# Reading an antibody interface with an aromatic alcohol reductase

The target is an aromatic alcohol reductase from Pseudomonadota, possibly a single domain of it: MDNRKIDLSDMLVLGAGQLGMAVLRALAPRVRAANELLTVLVAPQMVNNPSEQDRANLAELKALGLEIMGFDLGADENALADLFKRYRTVVNCTGFVAVRGRN

The starting antibody Fv, its heavy (HC) and light (LC) chains each numbered sequentially: VH: QVQLQESGPGLVKPSETLSVTCTVSGGSSGYVIYQNGWIRQPPGKGLEWIGSIGYGGSTYYNPSLKSRVTISVDTSKNQFSLKLSSVTAADTAVYYCARGPGIIGATDDQYRLGGIEHWGQGTLVTVSS VL: DIQMTQSPSTLSASVGDSVTITCRASQSIGLYLAWYQQKPGKAPKLLIYKEKRLESGVPSRFSGSGSGTEFTLTISSLQPDDFATYYCQQEFSSPTTFGQGTKLEIK

The two are predicted to dock like this:
Amino acid sequence: MDNRKIDLSDMLVLGAGQLGMAVLRALAPRVRAANELLTVLVAPQMVNNPSEQDRANLAELKALGLEIMGFDLGADENALADLFKRYRTVVNCTGFVAVRGRN
Amino acid sequence: QVQLQESGPGLVKPSETLSVTCTVSGGSSGYVIYQNGWIRQPPGKGLEWIGSIGYGGSTYYNPSLKSRVTISVDTSKNQFSLKLSSVTAADTAVYYCARGPGIIGATDDQYRLGGIEHWGQGTLVTVSS
Amino acid sequence: DIQMTQSPSTLSASVGDSVTITCRASQSIGLYLAWYQQKPGKAPKLLIYKEKRLESGVPSRFSGSGSGTEFTLTISSLQPDDFATYYCQQEFSSPTTFGQGTKLEIK
């Protein structure tokens, strides 16, 4: 029987909207139990120049024990490729899959 | 692929301003979210972080140097620069420019380097009368 | 500021040995620790980040372990190229700080 274990190392989640938060809440305890770190990619302004709502969202992400990275998903393909090389698994929760996932 | 190169005067008189510029080459990776920073090493001694500048222009300085440090970016030239004012002999060191990912962790609102992936070769700056 | 203390300051070993270098933080830094190798006249080179993750191109004989306040770098089956100075660095809180270094010398 071929039992493949889900590898929780080097995971990157794109986006912290409703879907992203649901995925992150489900993954964070499992990743923590495996003694790994989970990274969520958010819009740069959420990190560099947060609104009051952004600060509340960041606080929830921090309470989940996540690493938070600001990244412009509109960056050129080379910049995205370099970022993705650091991660084994990328989970796209932005709902904007047609921009990068299909071309 | 990303390459960092320091340049600037190797000799600075006491009380003057030390200035070093880092030129980044190696394509469009300059648009990736990174922290660009400065680290120094006095001859025969350990490493000291001076400060960094992040994607949005936010600067973070070592409190021990904060009153004397300015880090700036010129995106049109793919450069970032260090100025350290009012130098003394204690500021004699090899100055490295450095780049790593911009990440926020659970306990601090400042960007973190997730390991410094890229270092310049270093430039010795001597402060001497 | 979080102080990082390395031990030993100097370590003598032979090719083929296994060695361990310890880094202790003055307060918990979680997993936010990196290890660097530096040879004379050269910039530091990143070996390990986030406590145990190997940077691309670093041989698997390098490994990291630990969490919280105590961390180790282990180099198994030492090669001639491994004789250098090693630094740990915490990236948990600003200002980021480095250990004093451990010089690994050929016996």

Every structure and binding outcome here comes from prediction rather than experiment.

## The heavy and light loops along the target's strand

Q: What does HC I33V, in CDR-H1, do to the starting design?

A: It is predicted to be neutral. HC Ile33 rests against Gly70, in a target strand. The smaller valine keeps that contact, adds a backbone hydrogen bond to it and meets target Val47, yet gains nothing overall. The starting design remains the incumbent, the best so far.

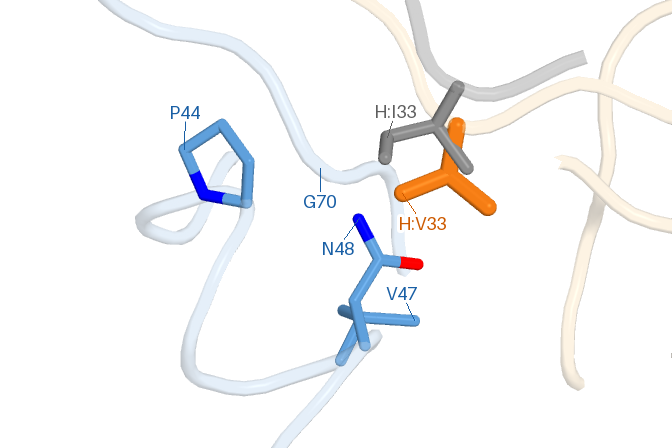
HC I33V near target Pro44, Val47, Asn48 and Gly70, with the old binder laid onto the new pose, the old side chain gray, the new one orange and target residues blue. In every panel, a dashed line is a polar contact in that particular model; the text follows the consensus of the predictions, so the two can differ.

Q: How does LC K50Y, in CDR-L2, fare?

A: The predicted effect is negative, and the mutation is dropped. LC Lys50 lies against target Leu37 and forms a salt bridge with target Glu67. With tyrosine, the complex cannot be modelled reliably. A bulky ring may suit this polar spot poorly.

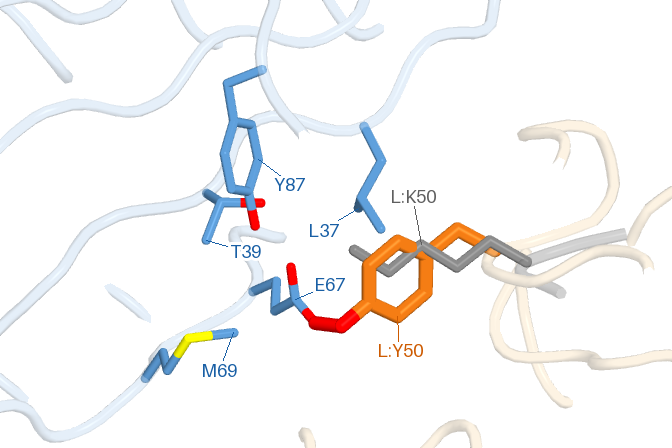
LC K50Y with target Leu37, Thr39, Glu67, Met69 and Tyr87.

Q: What comes of HC S28N, in CDR-H1?

A: The mutant is predicted to be neutral and is set aside. HC Ser28 has no consistent partner at this stage, and the longer asparagine only grazes target Ala79, probably too little to matter.

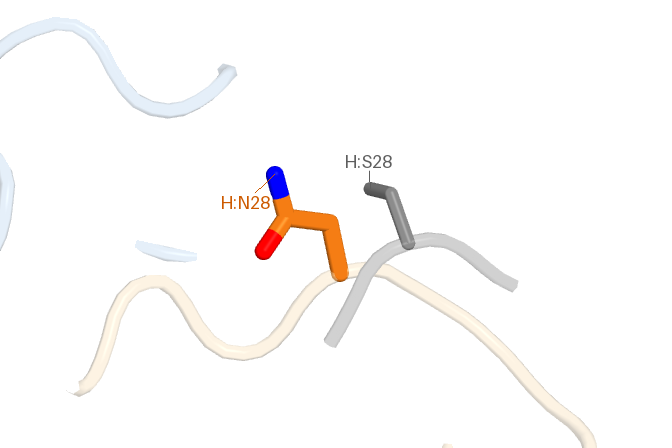
HC S28N, with the old binder laid onto the new pose and no target residue near enough to draw.

## The charged rim

Q: What happens when CDR-H3 takes an acid, in HC P101E?

A: Predicted binding is essentially unchanged, so the incumbent stays. HC Pro101 makes no lasting contact, while glutamate forms a salt bridge with Arg86, on a target helix. That arginine already pairs with HC Glu117, so another acid may add little.

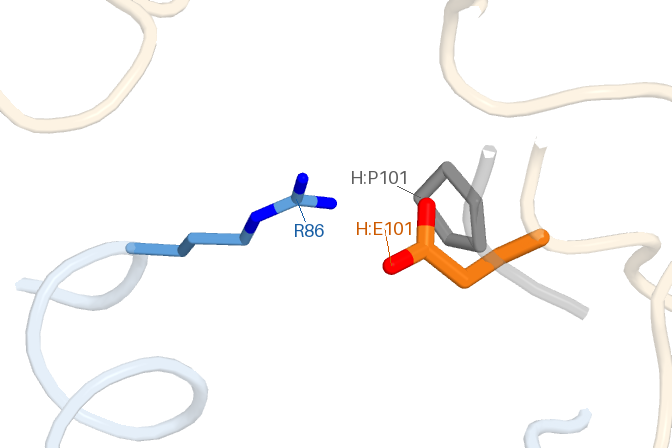
HC P101E beside target Arg86.

Q: And when a CDR-L2 charge is reversed, in LC R53E?

A: This is computed to be unfavorable and is discarded. LC Arg53 forms salt bridges with Asp10 and Glu36, both in target loops. The mutant's placement is uncertain, but an acid facing these acids would be expected to repel them.

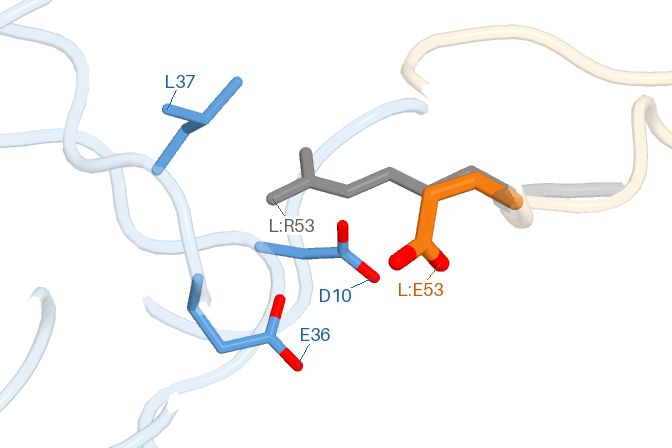
LC R53E near target Asp10, Glu36 and Leu37, with the mutant laid onto the earlier design's pose.

Q: What does HC G115Y do in CDR-H3?

A: The predicted effect is positive, and this mutant becomes the incumbent. HC Gly115 has no regular contact, and tyrosine merely brushes target Arg86. So light a touch hardly explains the gain; replacing a flexible glycine may steady the loop.

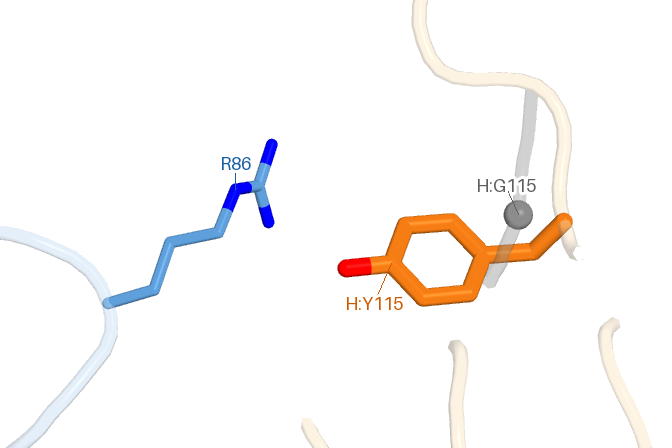
HC G115Y beside target Arg86.

## Hydrophobic contacts from both chains

Q: How does the pair HC Y55F + LC L31I compare?

A: It is predicted to be deleterious, and neither mutation is kept. In CDR-H2, HC Phe55 sits more closely against target Asn48 than tyrosine does. In CDR-L1, LC Leu31 covers the target loop of Asn35, Glu36 and Leu37, whereas isoleucine only skims Asn35. The salt bridge from HC Asp109 to target Lys62 also disappears. Isoleucine's earlier branch may fit the loop poorly, but neither mutation is tested alone.

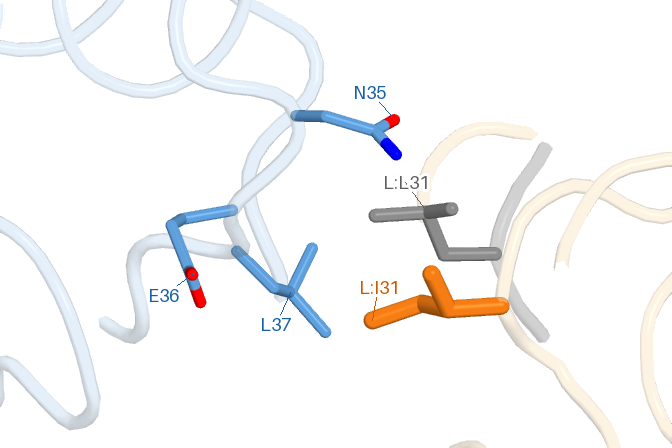
LC L31I with target Asn35, Glu36 and Leu37.

Q: What about HC I33L + G105T, in CDR-H1 and CDR-H3?

A: Together they are computed to be favorable, and both enter the incumbent. Before the change, HC Ile33 contacts target Met69, Gly70, Phe71 and Leu83, with a backbone hydrogen bond to Gly70. Leucine touches just Pro44 and Gly70, and HC Val32 loses target Phe71. HC Thr105, like glycine, only grazes target Lys62. These contacts do not explain the gain, and neither mutation can claim it alone.

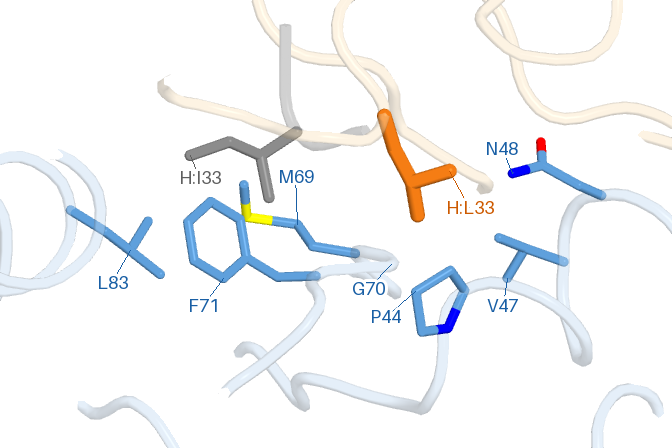
HC I33L with target Pro44, Val47, Asn48, Met69, Gly70, Phe71 and Leu83.

Q: What follows from removing a CDR-L1 hydroxyl, in LC Y32F?

A: The mutation is predicted to be beneficial and is carried forward. Either ring lies against target Leu37 and Glu67. The new contacts are elsewhere: HC Tyr31 meets target Ala75, HC Ala106 meets target Lys62, and LC Arg53 hydrogen-bonds to the Leu37 backbone. The gain may reflect a small resettling of the interface.

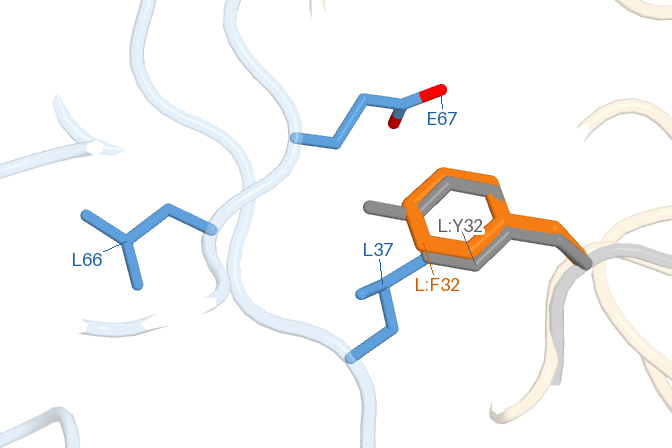
LC Y32F with target Leu37, Leu66 and Glu67.

Q: How does CDR-H3 respond to HC G102V + Y111M?

A: The predicted effect is strongly negative, and the incumbent stands. HC Tyr111 spans target Val47, Met69 and Gly70 and hydrogen-bonds to the Gly70 backbone; methionine retains only Val47. HC Val102, like glycine, makes just glancing contact with the target strand from Ile68 to Gly70. HC Ile104 gains target Lys62, but HC Ala106 and Asp109 lose it, and HC Tyr31 leaves target Ala75. The missing ring, a loop strained by valine, or both could be responsible.

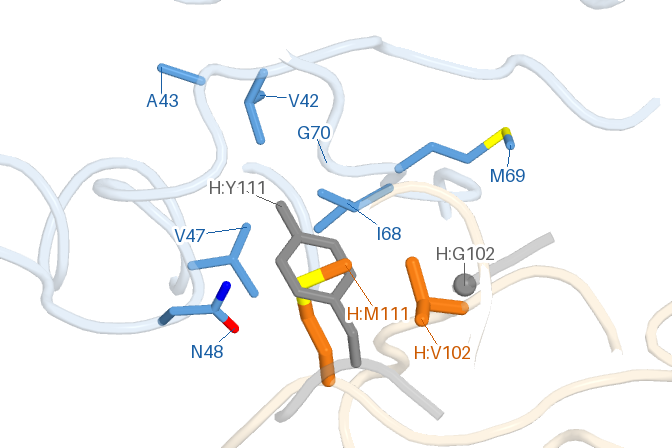
HC Y111M + G102V with target Val42, Ala43, Val47, Asn48, Ile68, Met69 and Gly70.

Q: What does HC Y111F do on its own?

A: It is computed to be favorable and becomes part of the incumbent. Phenylalanine gives up the hydrogen bond to target Gly70 but keeps the contacts with Val47, Met69 and Gly70 and adds Ile68. HC Leu33 also gains target Asp76, and HC Tyr34 gains target Ala79. The largely nonpolar patch under this ring appears to value its flat surface more than a hydroxyl.

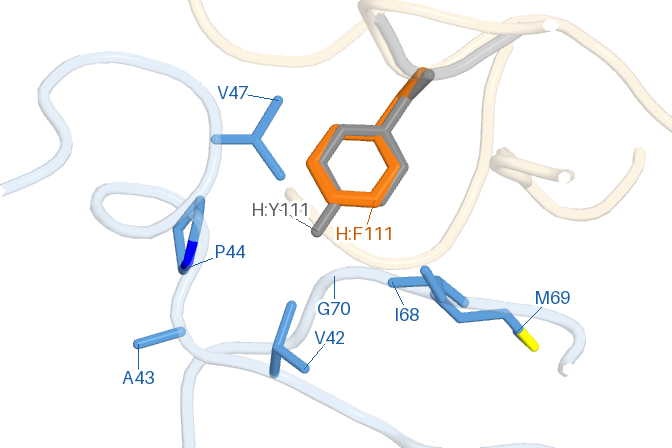
HC Y111F with target Val42, Ala43, Pro44, Val47, Ile68, Met69 and Gly70.

## CDR-H1 and the surroundings of target Glu67

Q: What is the effect of LC F32A?

A: It is predicted to be severely deleterious, so phenylalanine stays. Alanine loses the ring's contacts with target Leu37 and Glu67. CDR-H3 picks up target Val42, Val47 and Leu58 contacts, but HC Ser28 leaves target Asn78 and Ala79, and HC Leu33 leaves target Asp76. The ring seems to help seat the whole binder.

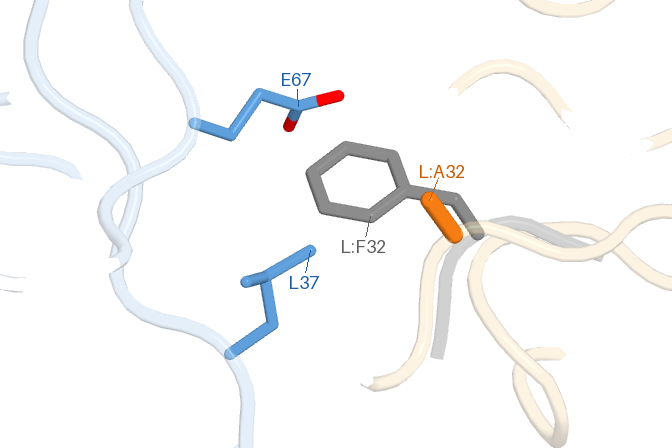
LC F32A with target Leu37 and Glu67.

Q: And of HC Y31S, in CDR-H1?

A: The change is computed to be neutral and is not adopted. HC Tyr31 rests on target Ala75, and its backbone hydrogen-bonds to target Asp76. Serine only brushes target Ala79, and HC Ser28 loses target Asn78 and Ala79. These contacts along the helix apparently contribute little.

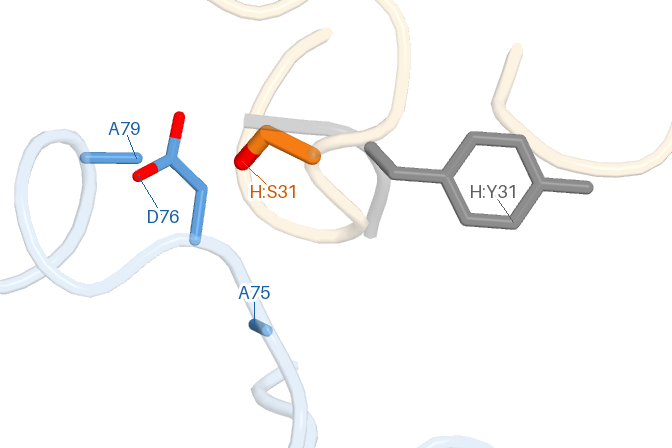
HC Y31S with target Ala75, Asp76 and Ala79.

Q: What happens when LC F32Y restores the hydroxyl?

A: The predicted effect is negligible, and the incumbent keeps phenylalanine. Tyrosine covers the same target Leu37 and Glu67. HC Tyr31 gains target Asp72, Ala79 and Leu83, while HC Ser28 and Val32 lose contacts. Phenylalanine's earlier advantage does not reappear in this background, suggesting that the ring matters much more than its hydroxyl.

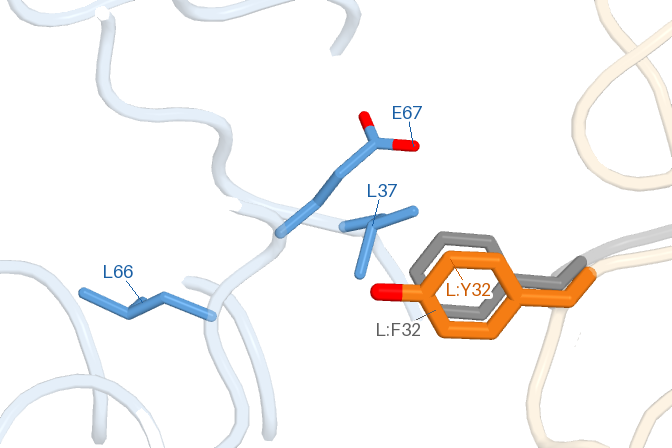
LC F32Y with target Leu37, Leu66 and Glu67.

Q: How does LC K50N fare?

A: It is predicted to be neutral, and lysine is retained. Asparagine still touches target Leu37 and replaces the salt bridge to target Glu67 with a hydrogen bond, while HC Leu33 loses target Asp76. Read alongside LC K50Y, this suggests the site accepts a slim hydrogen-bond donor, charged or not, more readily than a large ring.

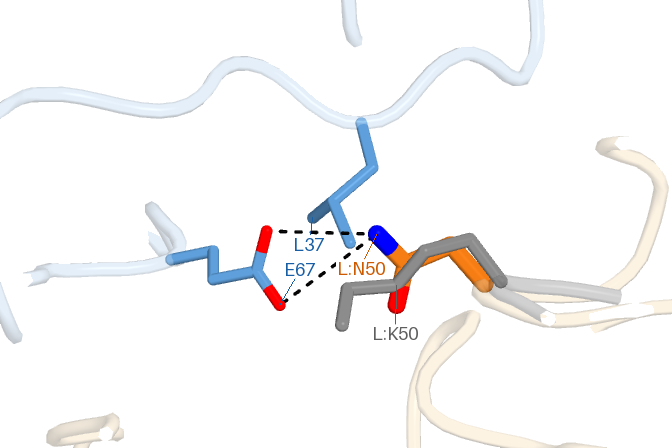
LC K50N with target Leu37 and Glu67.

Q: What does HC I103L do in CDR-H3?

A: The mutant is computed to be unfavorable and is left behind. HC Ile103 lies against target Glu67; leucine reaches Met69 as well. HC Tyr31 gains target Phe71 and Ala79, but HC Ser28 loses target Asn78 and Ala79, and HC Val32 loses target Pro44. Isoleucine's branch near the backbone may hold the loop in a better shape.

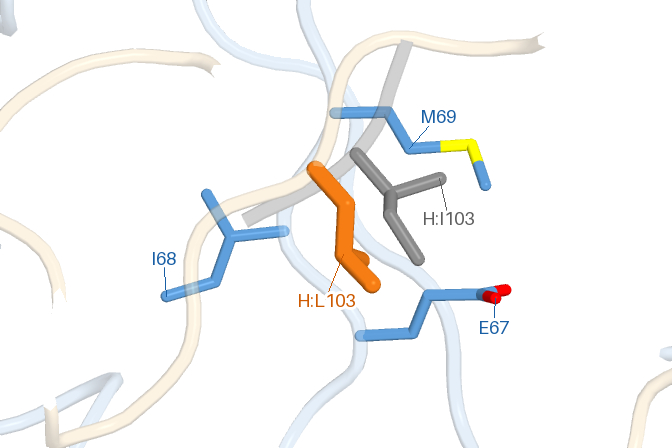
HC I103L with target Glu67, Ile68 and Met69.

Q: And HC I103Y at the same position?

A: Here the predicted effect is sharply negative, so isoleucine remains. Tyrosine also contacts target Glu67 and Met69, while HC Val32 loses target Pro44 and Gly70 and HC Leu33 loses target Asp76. Both replacements reach Met69 and both disturb CDR-H1, hinting that extra reach here shifts the binder, with the larger side chain costing more.

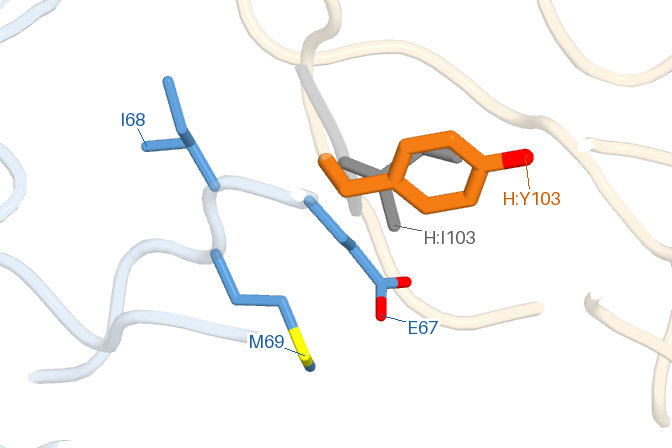
HC I103Y with target Glu67, Ile68 and Met69.

## The interface as a whole

The best design carries HC I33L + G105T + Y111F + G115Y and LC Y32F. Its complex is modelled with confidence, and its predicted binding is far better than that of the starting design.

Its sequence: VH: QVQLQESGPGLVKPSETLSVTCTVSGGSSGYVLYQNGWIRQPPGKGLEWIGSIGYGGSTYYNPSLKSRVTISVDTSKNQFSLKLSSVTAADTAVYYCARGPGIITATDDQFRLGYIEHWGQGTLVTVSS VL: DIQMTQSPSTLSASVGDSVTITCRASQSIGLFLAWYQQKPGKAPKLLIYKEKRLESGVPSRFSGSGSGTEFTLTISSLQPDDFATYYCQQEFSSPTTFGQGTKLEIK

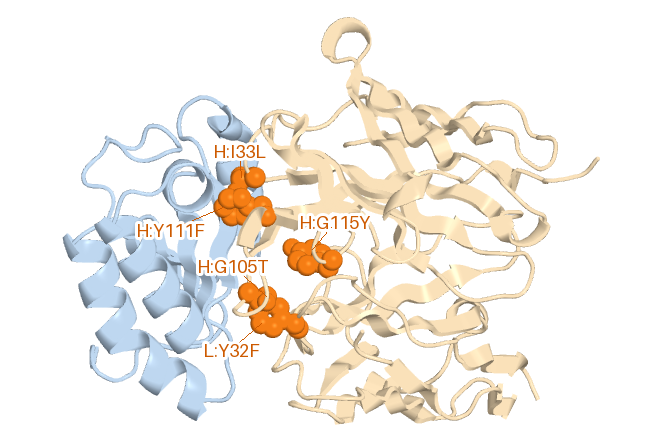
The whole final complex, with the target pale blue, the binder pale orange and side chains that differ from the start as orange spheres.

The predictions favor nonpolar cover for target Val47 and the strand from Glu67 to Phe71. HC position 111 does best with phenylalanine and HC position 103 with isoleucine, while HC Ile104 pairs its backbone with target Ile68. LC position 32 calls for an aromatic ring over target Leu37 and Glu67. In the final model, HC Leu33 nestles among target Leu41, Phe71, Leu80 and Leu83, although its benefit is seen only together with HC Thr105. HC Tyr115 helps for reasons the contacts leave unclear.

Around this core, the models favor complementary polar groups: LC Arg53 for target Asp10, and lysine or asparagine at LC position 50 for target Glu67. Salt bridges also join LC Lys52 to target Glu36, HC Asp109 to target Lys62, and HC Glu117 and LC Glu55 to target Arg86, though these binder positions go untested.

The predictions argue against an acid at LC position 53, tyrosine at LC position 50, alanine at LC position 32, and leucine or tyrosine at HC position 103. They also disfavor the pairs HC G102V + Y111M and HC Y55F + LC L31I. A further acid aimed at target Arg86, or a longer side chain at HC position 28, brings no predicted gain.